# Shaping a minibinder against a SpoIIAA-like protein

A phenylalanine flanked by valine and leucine side chains marks a largely nonpolar, helical patch on our target, a SpoIIAA-like protein from Maribacter. The starting design, a 79-residue minibinder, meets this patch with two helices and the loop between them.

Target sequence: MKRIKEYFFYKKPLHILSYDFGDFYLYDNFIVGEVKEDVVISWEAQGKFLVDEFLSIYQDKSQDLIYISHRINDYSVVPSDWLKFKNHDVKFRGYGIVSYTKRGFFNGMLEKVFMPKLQTFTSLKEALVWAKTSESVLVDSSFYML

Starting binder: LDLDEPIDKAKGFLKMDLTADQKRRTINIIDHMIDYVNENTEPGSPEGDRLRRRLRKLKRRHKKALRKQIRKDRRRGLN

Folding the sequences together gives this model.
Amino acid sequence: MKRIKEYFFYKKPLHILSYDFGDFYLYDNFIVGEVKEDVVISWEAQGKFLVDEFLSIYQDKSQDLIYISHRINDYSVVPSDWLKFKNHDVKFRGYGIVSYTKRGFFNGMLEKVFMPKLQTFTSLKEALVWAKTSESVLVDSSFYML
Amino acid sequence: LDLDEPIDKAKGFLKMDLTADQKRRTINIIDHMIDYVNENTEPGSPEGDRLRRRLRKLKRRHKKALRKQIRKDRRRGLN
Repeated sequence: MKRIKEYFFYKKPLHILSYDFGDFYLYDNFIVGEVKEDVVISWEAQGKFLVDEFLSIYQDKSQDLIYISHRINDYSVVPSDWLKFKNHDVKFRGYGIVSYTKRGFFNGMLEKVFMPKLQTFTSLKEALVWAKTSESVLVDSSFYML
Repeated sequence: LDLDEPIDKAKGFLKMDLTADQKRRTINIIDHMIDYVNENTEPGSPEGDRLRRRLRKLKRRHKKALRKQIRKDRRRGLN
């Protein structure tokens, strides 16, 4: 399992937000989040703060945003905290989870109880393709660079 | 509070072949839903009482399934 910046297909993001709990790679229409080992993510501790940061950067473009949780480390989300996010008056276009372990897949299944729109992936590349193909055709003017 | 669909989905886990650890995690999310109801309804609220009854019933079913799984694991020597 590798950080996104260690892949040959890595593209420089518009911004990198780095915190003590993780790194967030901000692209034009999607975000890749990599949370550090043993962090427990909750709405009150990090979620609201992160969403507010993303909204300040993307503003009215946030409705077109896809958030990808790249789960390369063991950390946990309080699954019912998705209910608090839904009550926060903000919607992104999509939510993806990349997991590499049975534990991670089951945790994602629990989160889908509260957020049915969650898409689960077994590789970062799959999630990135999904995020890009749910864009307009104009996004394809970008070149696939190896 | 829009918890009826999450409750139905958690009920669906009773049909799945889950490990004891996975069953414990499912019980934990039911407890989190109970906490959410308590935080977002007034004491004695009819809607809160309805949801708590559904959740407590569901929790009992999952705890029964967990106990059954633990007995199975002990008979098979699984950890």

Every structure and every effect on binding described here comes from computation, not experiment. Each candidate makes one binder mutation in the baseline, the best design so far, and replaces it only by ranking higher.

## 1. Glutamate 39 to glutamine

Problem: What happens when glutamate 39 to glutamine removes a charge from the binder's second helix?

Solution: The candidate ranks about level. Glu39 only grazes the target's Lys84, and Gln39 makes no lasting contact, so the charge seems to contribute little in this design.

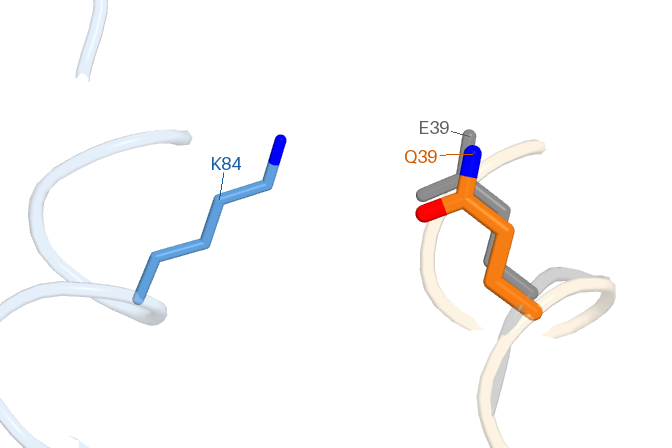
Glutamate 39 to glutamine near Lys84, with the old side chain gray, the new one orange and target residues blue. In every panel, a dashed line is a polar contact in that particular model; the discussion ignores those that don't recur across predictions.

## 2. Arginine 25 to tryptophan

Problem: How does the second helix take an aromatic ring, with arginine 25 to tryptophan?

Solution: Predicted binding holds steady. Arg25 lies against the target's Phe106 and like-charged Arg103 and hydrogen-bonds to Asn107. In a different pose, Trp25 hydrogen-bonds to the backbone of the target's Met109 and meets Val113 and Met145, apparently an even trade.

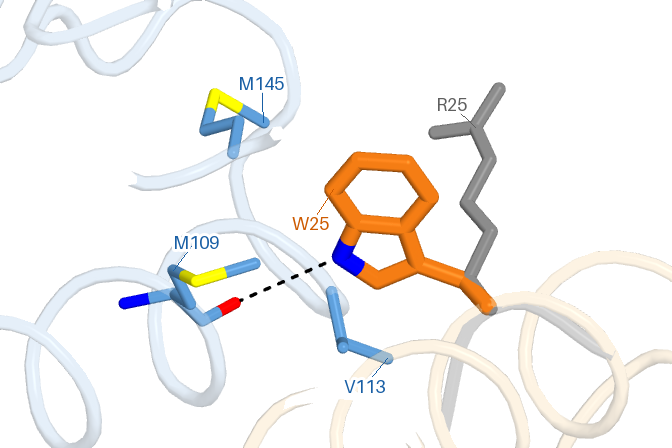
Arginine 25 to tryptophan with target Met109, Val113 and Met145, the old binder overlaid on the new pose.

## 3. Glutamine 22 to glutamate

Problem: What does a negative charge do early in the second helix, with glutamine 22 to glutamate?

Solution: The ranking hardly moves. The two similarly shaped side chains both rest on the target's Phe106, although the binder's His32 loses contact with the target's Val78.

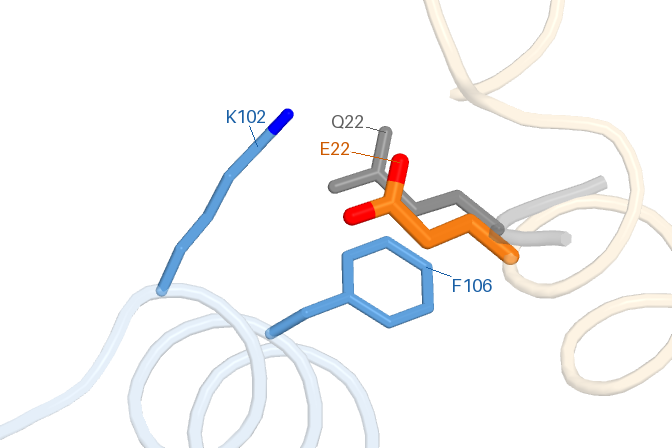
Glutamine 22 to glutamate beside target Lys102 and Phe106.

## 4. Threonine 26 to glutamine

Problem: How does a longer polar side chain fare in the second helix, with threonine 26 to glutamine?

Solution: The candidate is predicted to bind worse. Thr26 brushes the target's Phe106 and Leu110, whereas Gln26 reaches Val113 in an altered pose. The original arrangement may depend on threonine's compact, branched shape.

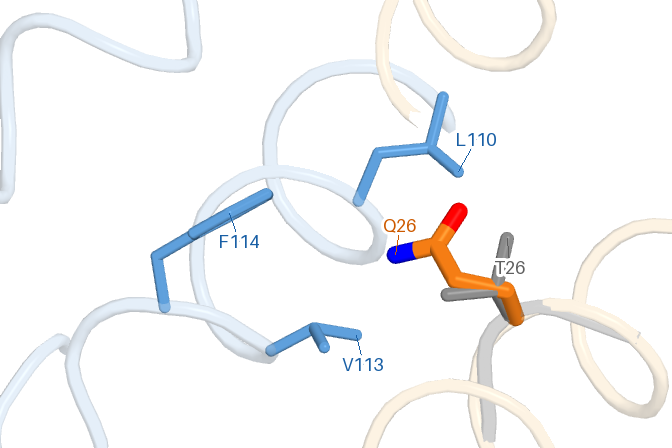
Threonine 26 to glutamine with target Leu110, Val113 and Phe114, the old binder overlaid on the new pose.

## 5. Glutamate 39 to methionine

Problem: What if the second helix gains a nonpolar side chain, through glutamate 39 to methionine?

Solution: The result is a large predicted loss. Met39 gives up the faint contact with the target's Lys84, while the binder's Lys9 gains a hydrogen bond to the backbone of the target's Lys112. Glutamine also removes the charge, without penalty, so these contacts do not explain the drop.

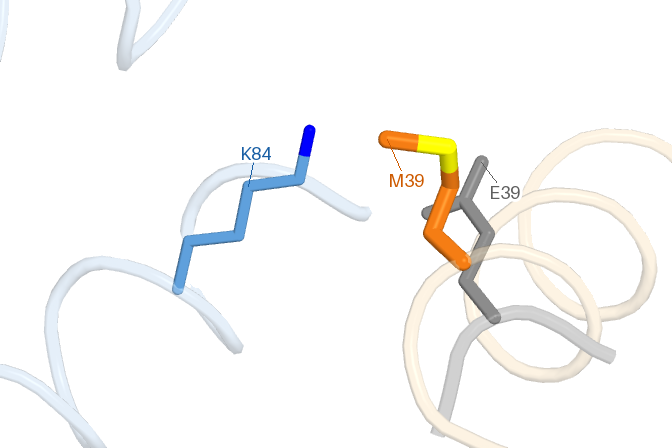
Glutamate 39 to methionine near target Lys84.

## 6. Alanine 10 to leucine

Problem: What does extra bulk do in the first helix, with alanine 10 to leucine?

Solution: The candidate outperforms the baseline in silico and replaces it. Ala10 makes no lasting target contact, but Leu10 reaches the target's Val113, and the binder's Phe13 now also meets the target's Phe106. The longer side chain probably covers nonpolar surface that alanine leaves open.

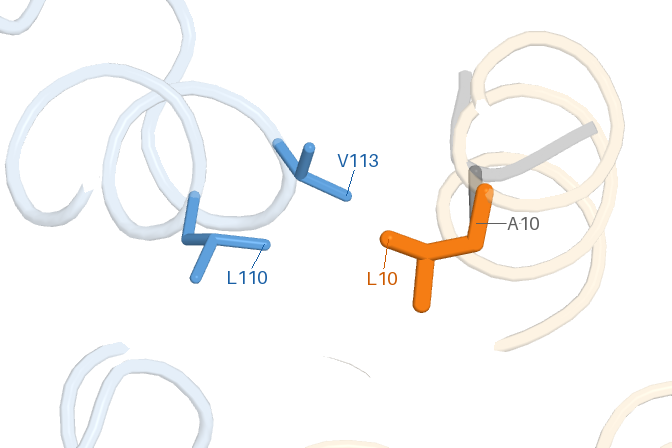
Alanine 10 to leucine beside target Leu110 and Val113.

## 7. Methionine 33 to phenylalanine

Problem: With Leu10 carried forward, how does methionine 33 to phenylalanine fare in the second helix?

Solution: It is computed to be highly unfavorable. Met33 nestles against the target's Phe114, but the Phe33 binder cannot be placed reliably, so its contacts are unknown. A rigid ring may be too bulky here.

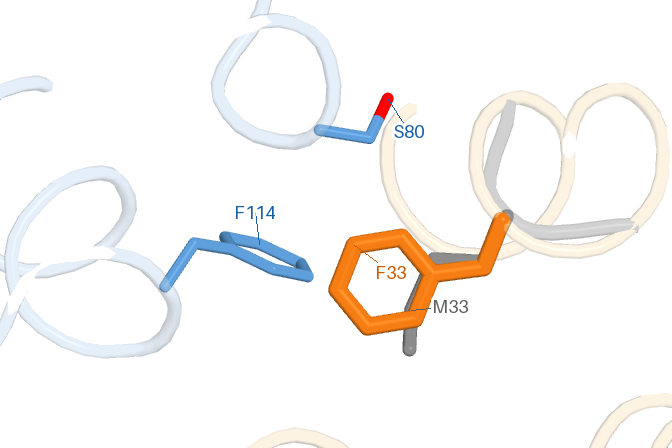
Methionine 33 to phenylalanine with target Ser80 and Phe114, the variant overlaid on the earlier design's pose.

## 8. Histidine 32 to glutamine

Problem: What follows when histidine 32 to glutamine swaps a ring for a flexible amide in the second helix?

Solution: Predicted binding is much the same. His32 skims the target's Val78 and Ser80, while Gln32 settles against Val78 and Pro79. The binder's Tyr36 also picks up the target's Ser80. Added contacts do not guarantee a higher rank.

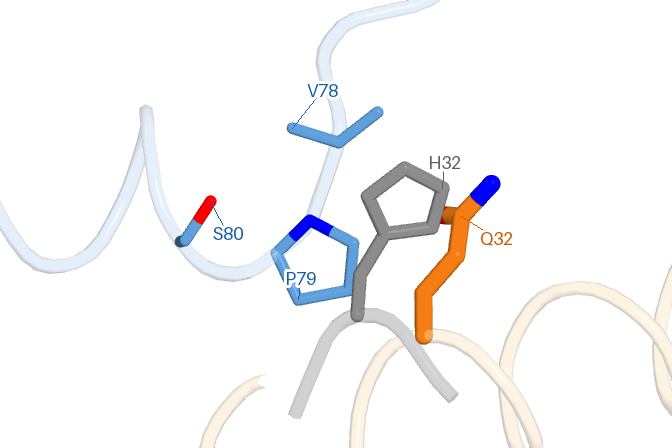
Histidine 32 to glutamine beside target Val78, Pro79 and Ser80.

## 9. Threonine 41 to serine

Problem: What does threonine 41 to serine do in the loop after the second helix?

Solution: The mutation is computed to be neutral. Neither residue holds a contact with the target, which probably makes the lost methyl group unimportant.

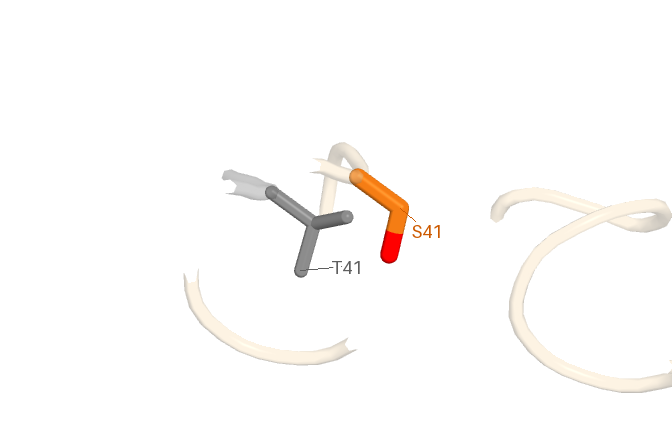
Threonine 41 to serine, with no target residue near enough to draw.

## 10. Lysine 9 to arginine

Problem: Does the kind of positive group matter in the first helix, with lysine 9 to arginine?

Solution: The candidate ranks alongside the baseline. Lys9 leans on the target's Val113. Arg9 keeps that contact, hydrogen-bonds to the same residue's backbone and reaches the target's Pro116. The new bond may merely replace one with water.

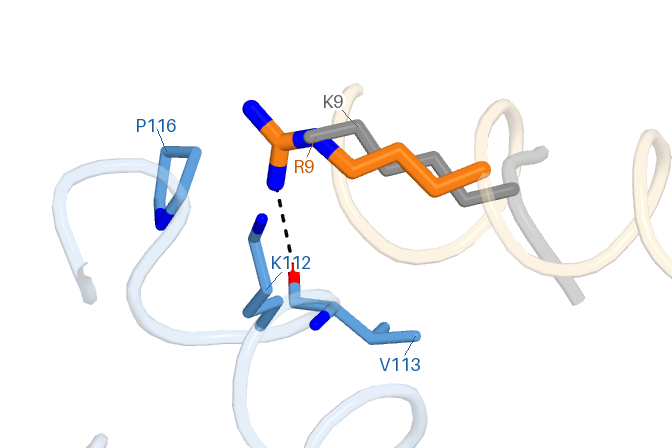
Lysine 9 to arginine beside target Lys112, Val113 and Pro116.

## 11. Leucine 18 to proline

Problem: How does the loop between the first two helices respond to leucine 18 to proline?

Solution: The candidate ranks far lower. Leu18 sits against the target's Phe106, and Pro18 loses that contact. Besides uncovering nonpolar surface, proline restricts the backbone and may distort the loop.

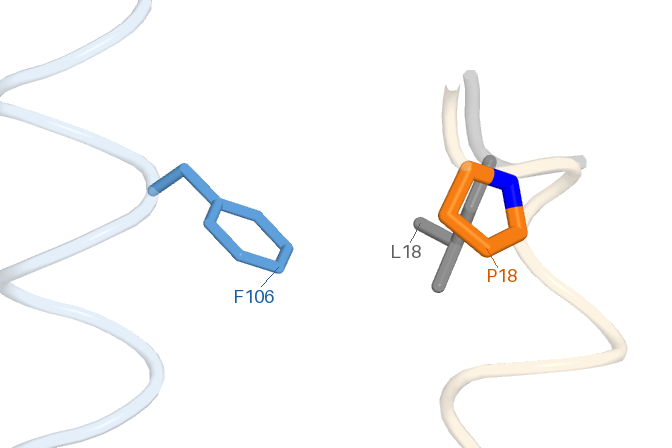
Leucine 18 to proline near target Phe106.

## 12. Isoleucine 29 to leucine

Problem: What comes of moving a side-chain branch in the second helix, with isoleucine 29 to leucine?

Solution: There is no clear predicted change. Both isomers touch the target's Pro79, Leu110 and Phe114, consistent with their equal size and nonpolar character.

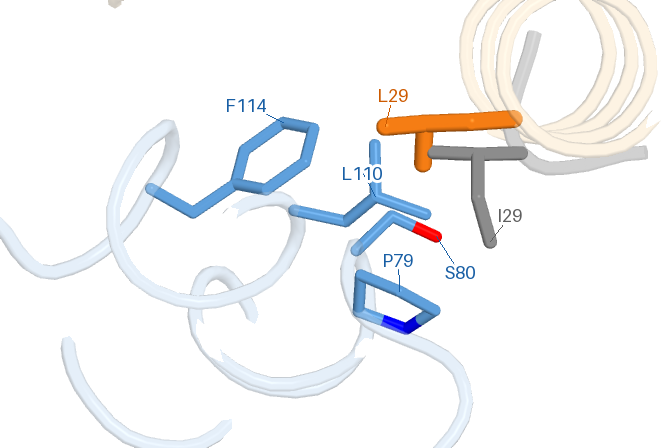
Isoleucine 29 to leucine among target Pro79, Ser80, Leu110 and Phe114.

## 13. Threonine 26 to alanine

Problem: How does a smaller, helix-favoring residue fare in the second helix, with threonine 26 to alanine?

Solution: The candidate badly underperforms in silico. Ala26 loses threonine's light touch on the target's Phe106 and Leu110. Such faint contacts hardly explain so large a drop, but glutamine also ranks lower, suggesting that threonine's particular shape matters.

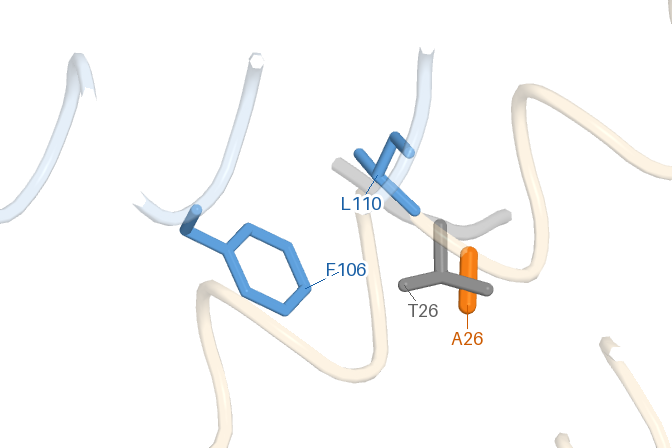
Threonine 26 to alanine near target Phe106 and Leu110.

## 14. Isoleucine 29 to threonine

Problem: What does a hydroxyl group do midway along the second helix, with isoleucine 29 to threonine?

Solution: It brings a predicted gain, and the candidate becomes the baseline. Ile29 touches the target's Pro79, Leu110 and Phe114, while Thr29 keeps only Phe114. The contacts alone do not explain the gain. Since leucine ties with isoleucine, a smaller or more polar side chain may fit more comfortably.

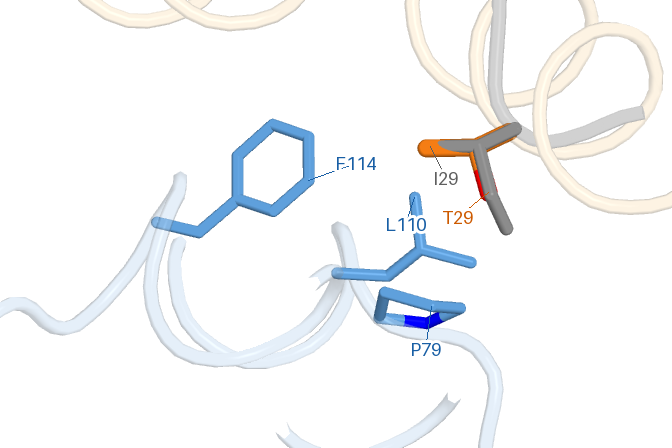
Isoleucine 29 to threonine among target Pro79, Leu110 and Phe114.

## 15. Glutamine 22 to glycine

Problem: With Leu10 and Thr29 in place, what does glutamine 22 to glycine do to the second helix?

Solution: The rank stays about the same. Firm contact with the target's Phe106 fades to a graze, and the binder's Arg25 loses its hydrogen bond to the target's Asn107. With glutamate also tolerated, this side chain appears dispensable.

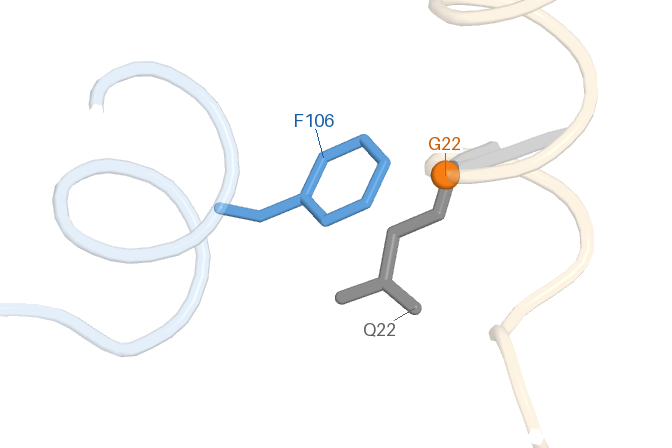
Glutamine 22 to glycine beside target Phe106.

## 16. Phenylalanine 13 to leucine

Problem: What happens when phenylalanine 13 to leucine takes a ring from the first helix?

Solution: The candidate is predicted to bind about equally well. Phe13 spans the target's Phe106, Met109, Leu110 and Val113, while Leu13 keeps only Met109. The binder's Met16 also loses the target's Met109. The contacts do not reveal why this costs so little.

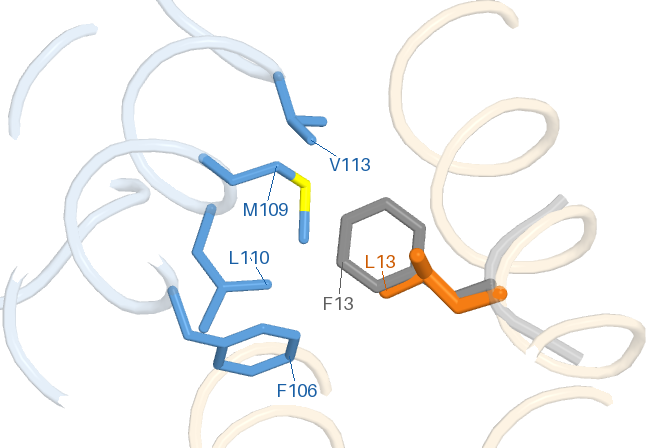
Phenylalanine 13 to leucine facing target Phe106, Met109, Leu110 and Val113.

## 17. Methionine 33 to valine

Problem: How does a short, branched residue fare in the second helix, with methionine 33 to valine?

Solution: The two designs roughly tie in silico. Val33 still meets the target's Phe114, although the binder loses Arg25's hydrogen bond to target Asn107 and a salt bridge from Glu39 to target Lys84. This position seems to accept shrinking more readily than phenylalanine's bulk.

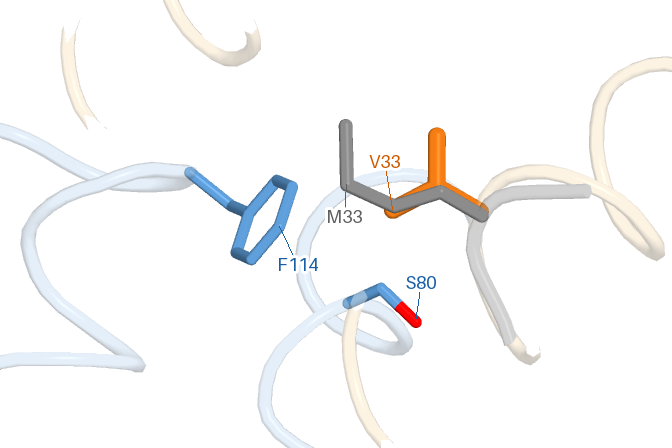
Methionine 33 to valine beside target Ser80 and Phe114.

## 18. Leucine 3 to isoleucine

Problem: What does leucine 3 to isoleucine change near the start of the first helix?

Solution: The computed effect is negligible. Leu3 rests on the target's Leu83 and Ile3 only brushes it, suggesting that a snug fit here is optional.

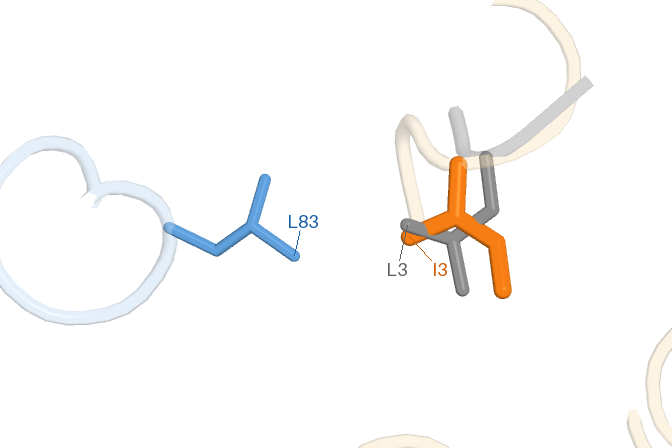
Leucine 3 to isoleucine near target Leu83.

## What this target wants from a binder

The best design is candidate 14, which combines alanine 10 to leucine with isoleucine 29 to threonine. It ranks far higher than the starting design, and its interface is predicted with confidence.

Final binder: LDLDEPIDKLKGFLKMDLTADQKRRTINTIDHMIDYVNENTEPGSPEGDRLRRRLRKLKRRHKKALRKQIRKDRRRGLN

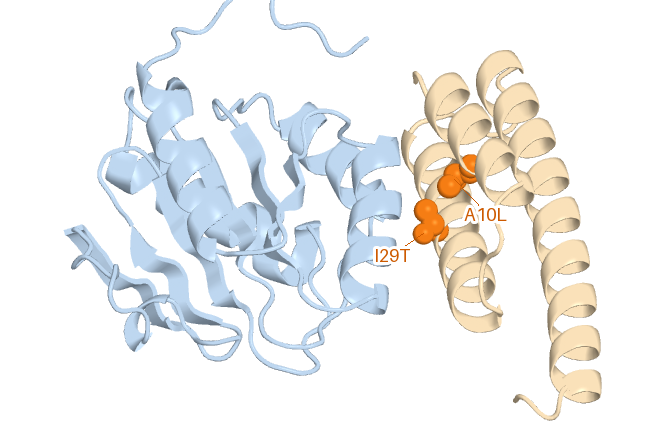
The whole final complex, with the target pale blue, the binder pale orange and the side chains that differ from the start as orange spheres.

The predictions favor nonpolar cover for the target's helical patch. The binder's Leu10 meets Val113, Leu18 meets Phe106, and Phe13 spans the stretch between them, though leucine serves about as well at 13. Against the target's Phe114, the binder's Pro6 is joined by modest side chains: threonine at 29 and methionine or valine at 33. Threonine is preferred at binder position 26, despite its light contacts.

Polar links complete the modelled interface. The binder's Arg25 and Tyr36 hydrogen-bond to the target's Asn107 and Asn87, respectively, and its Glu39 pairs with the target's Lys84. The Arg25 and Glu39 links can be lost with little predicted cost, and binder positions 3, 9, 22, 25, 32 and 41 tolerate the substitutions tried.

The predictions argue against proline at 18, alanine or glutamine at 26, phenylalanine at 33 and methionine at 39. Overall, they favor side chains suited to each spot over simply adding bulk or contacts.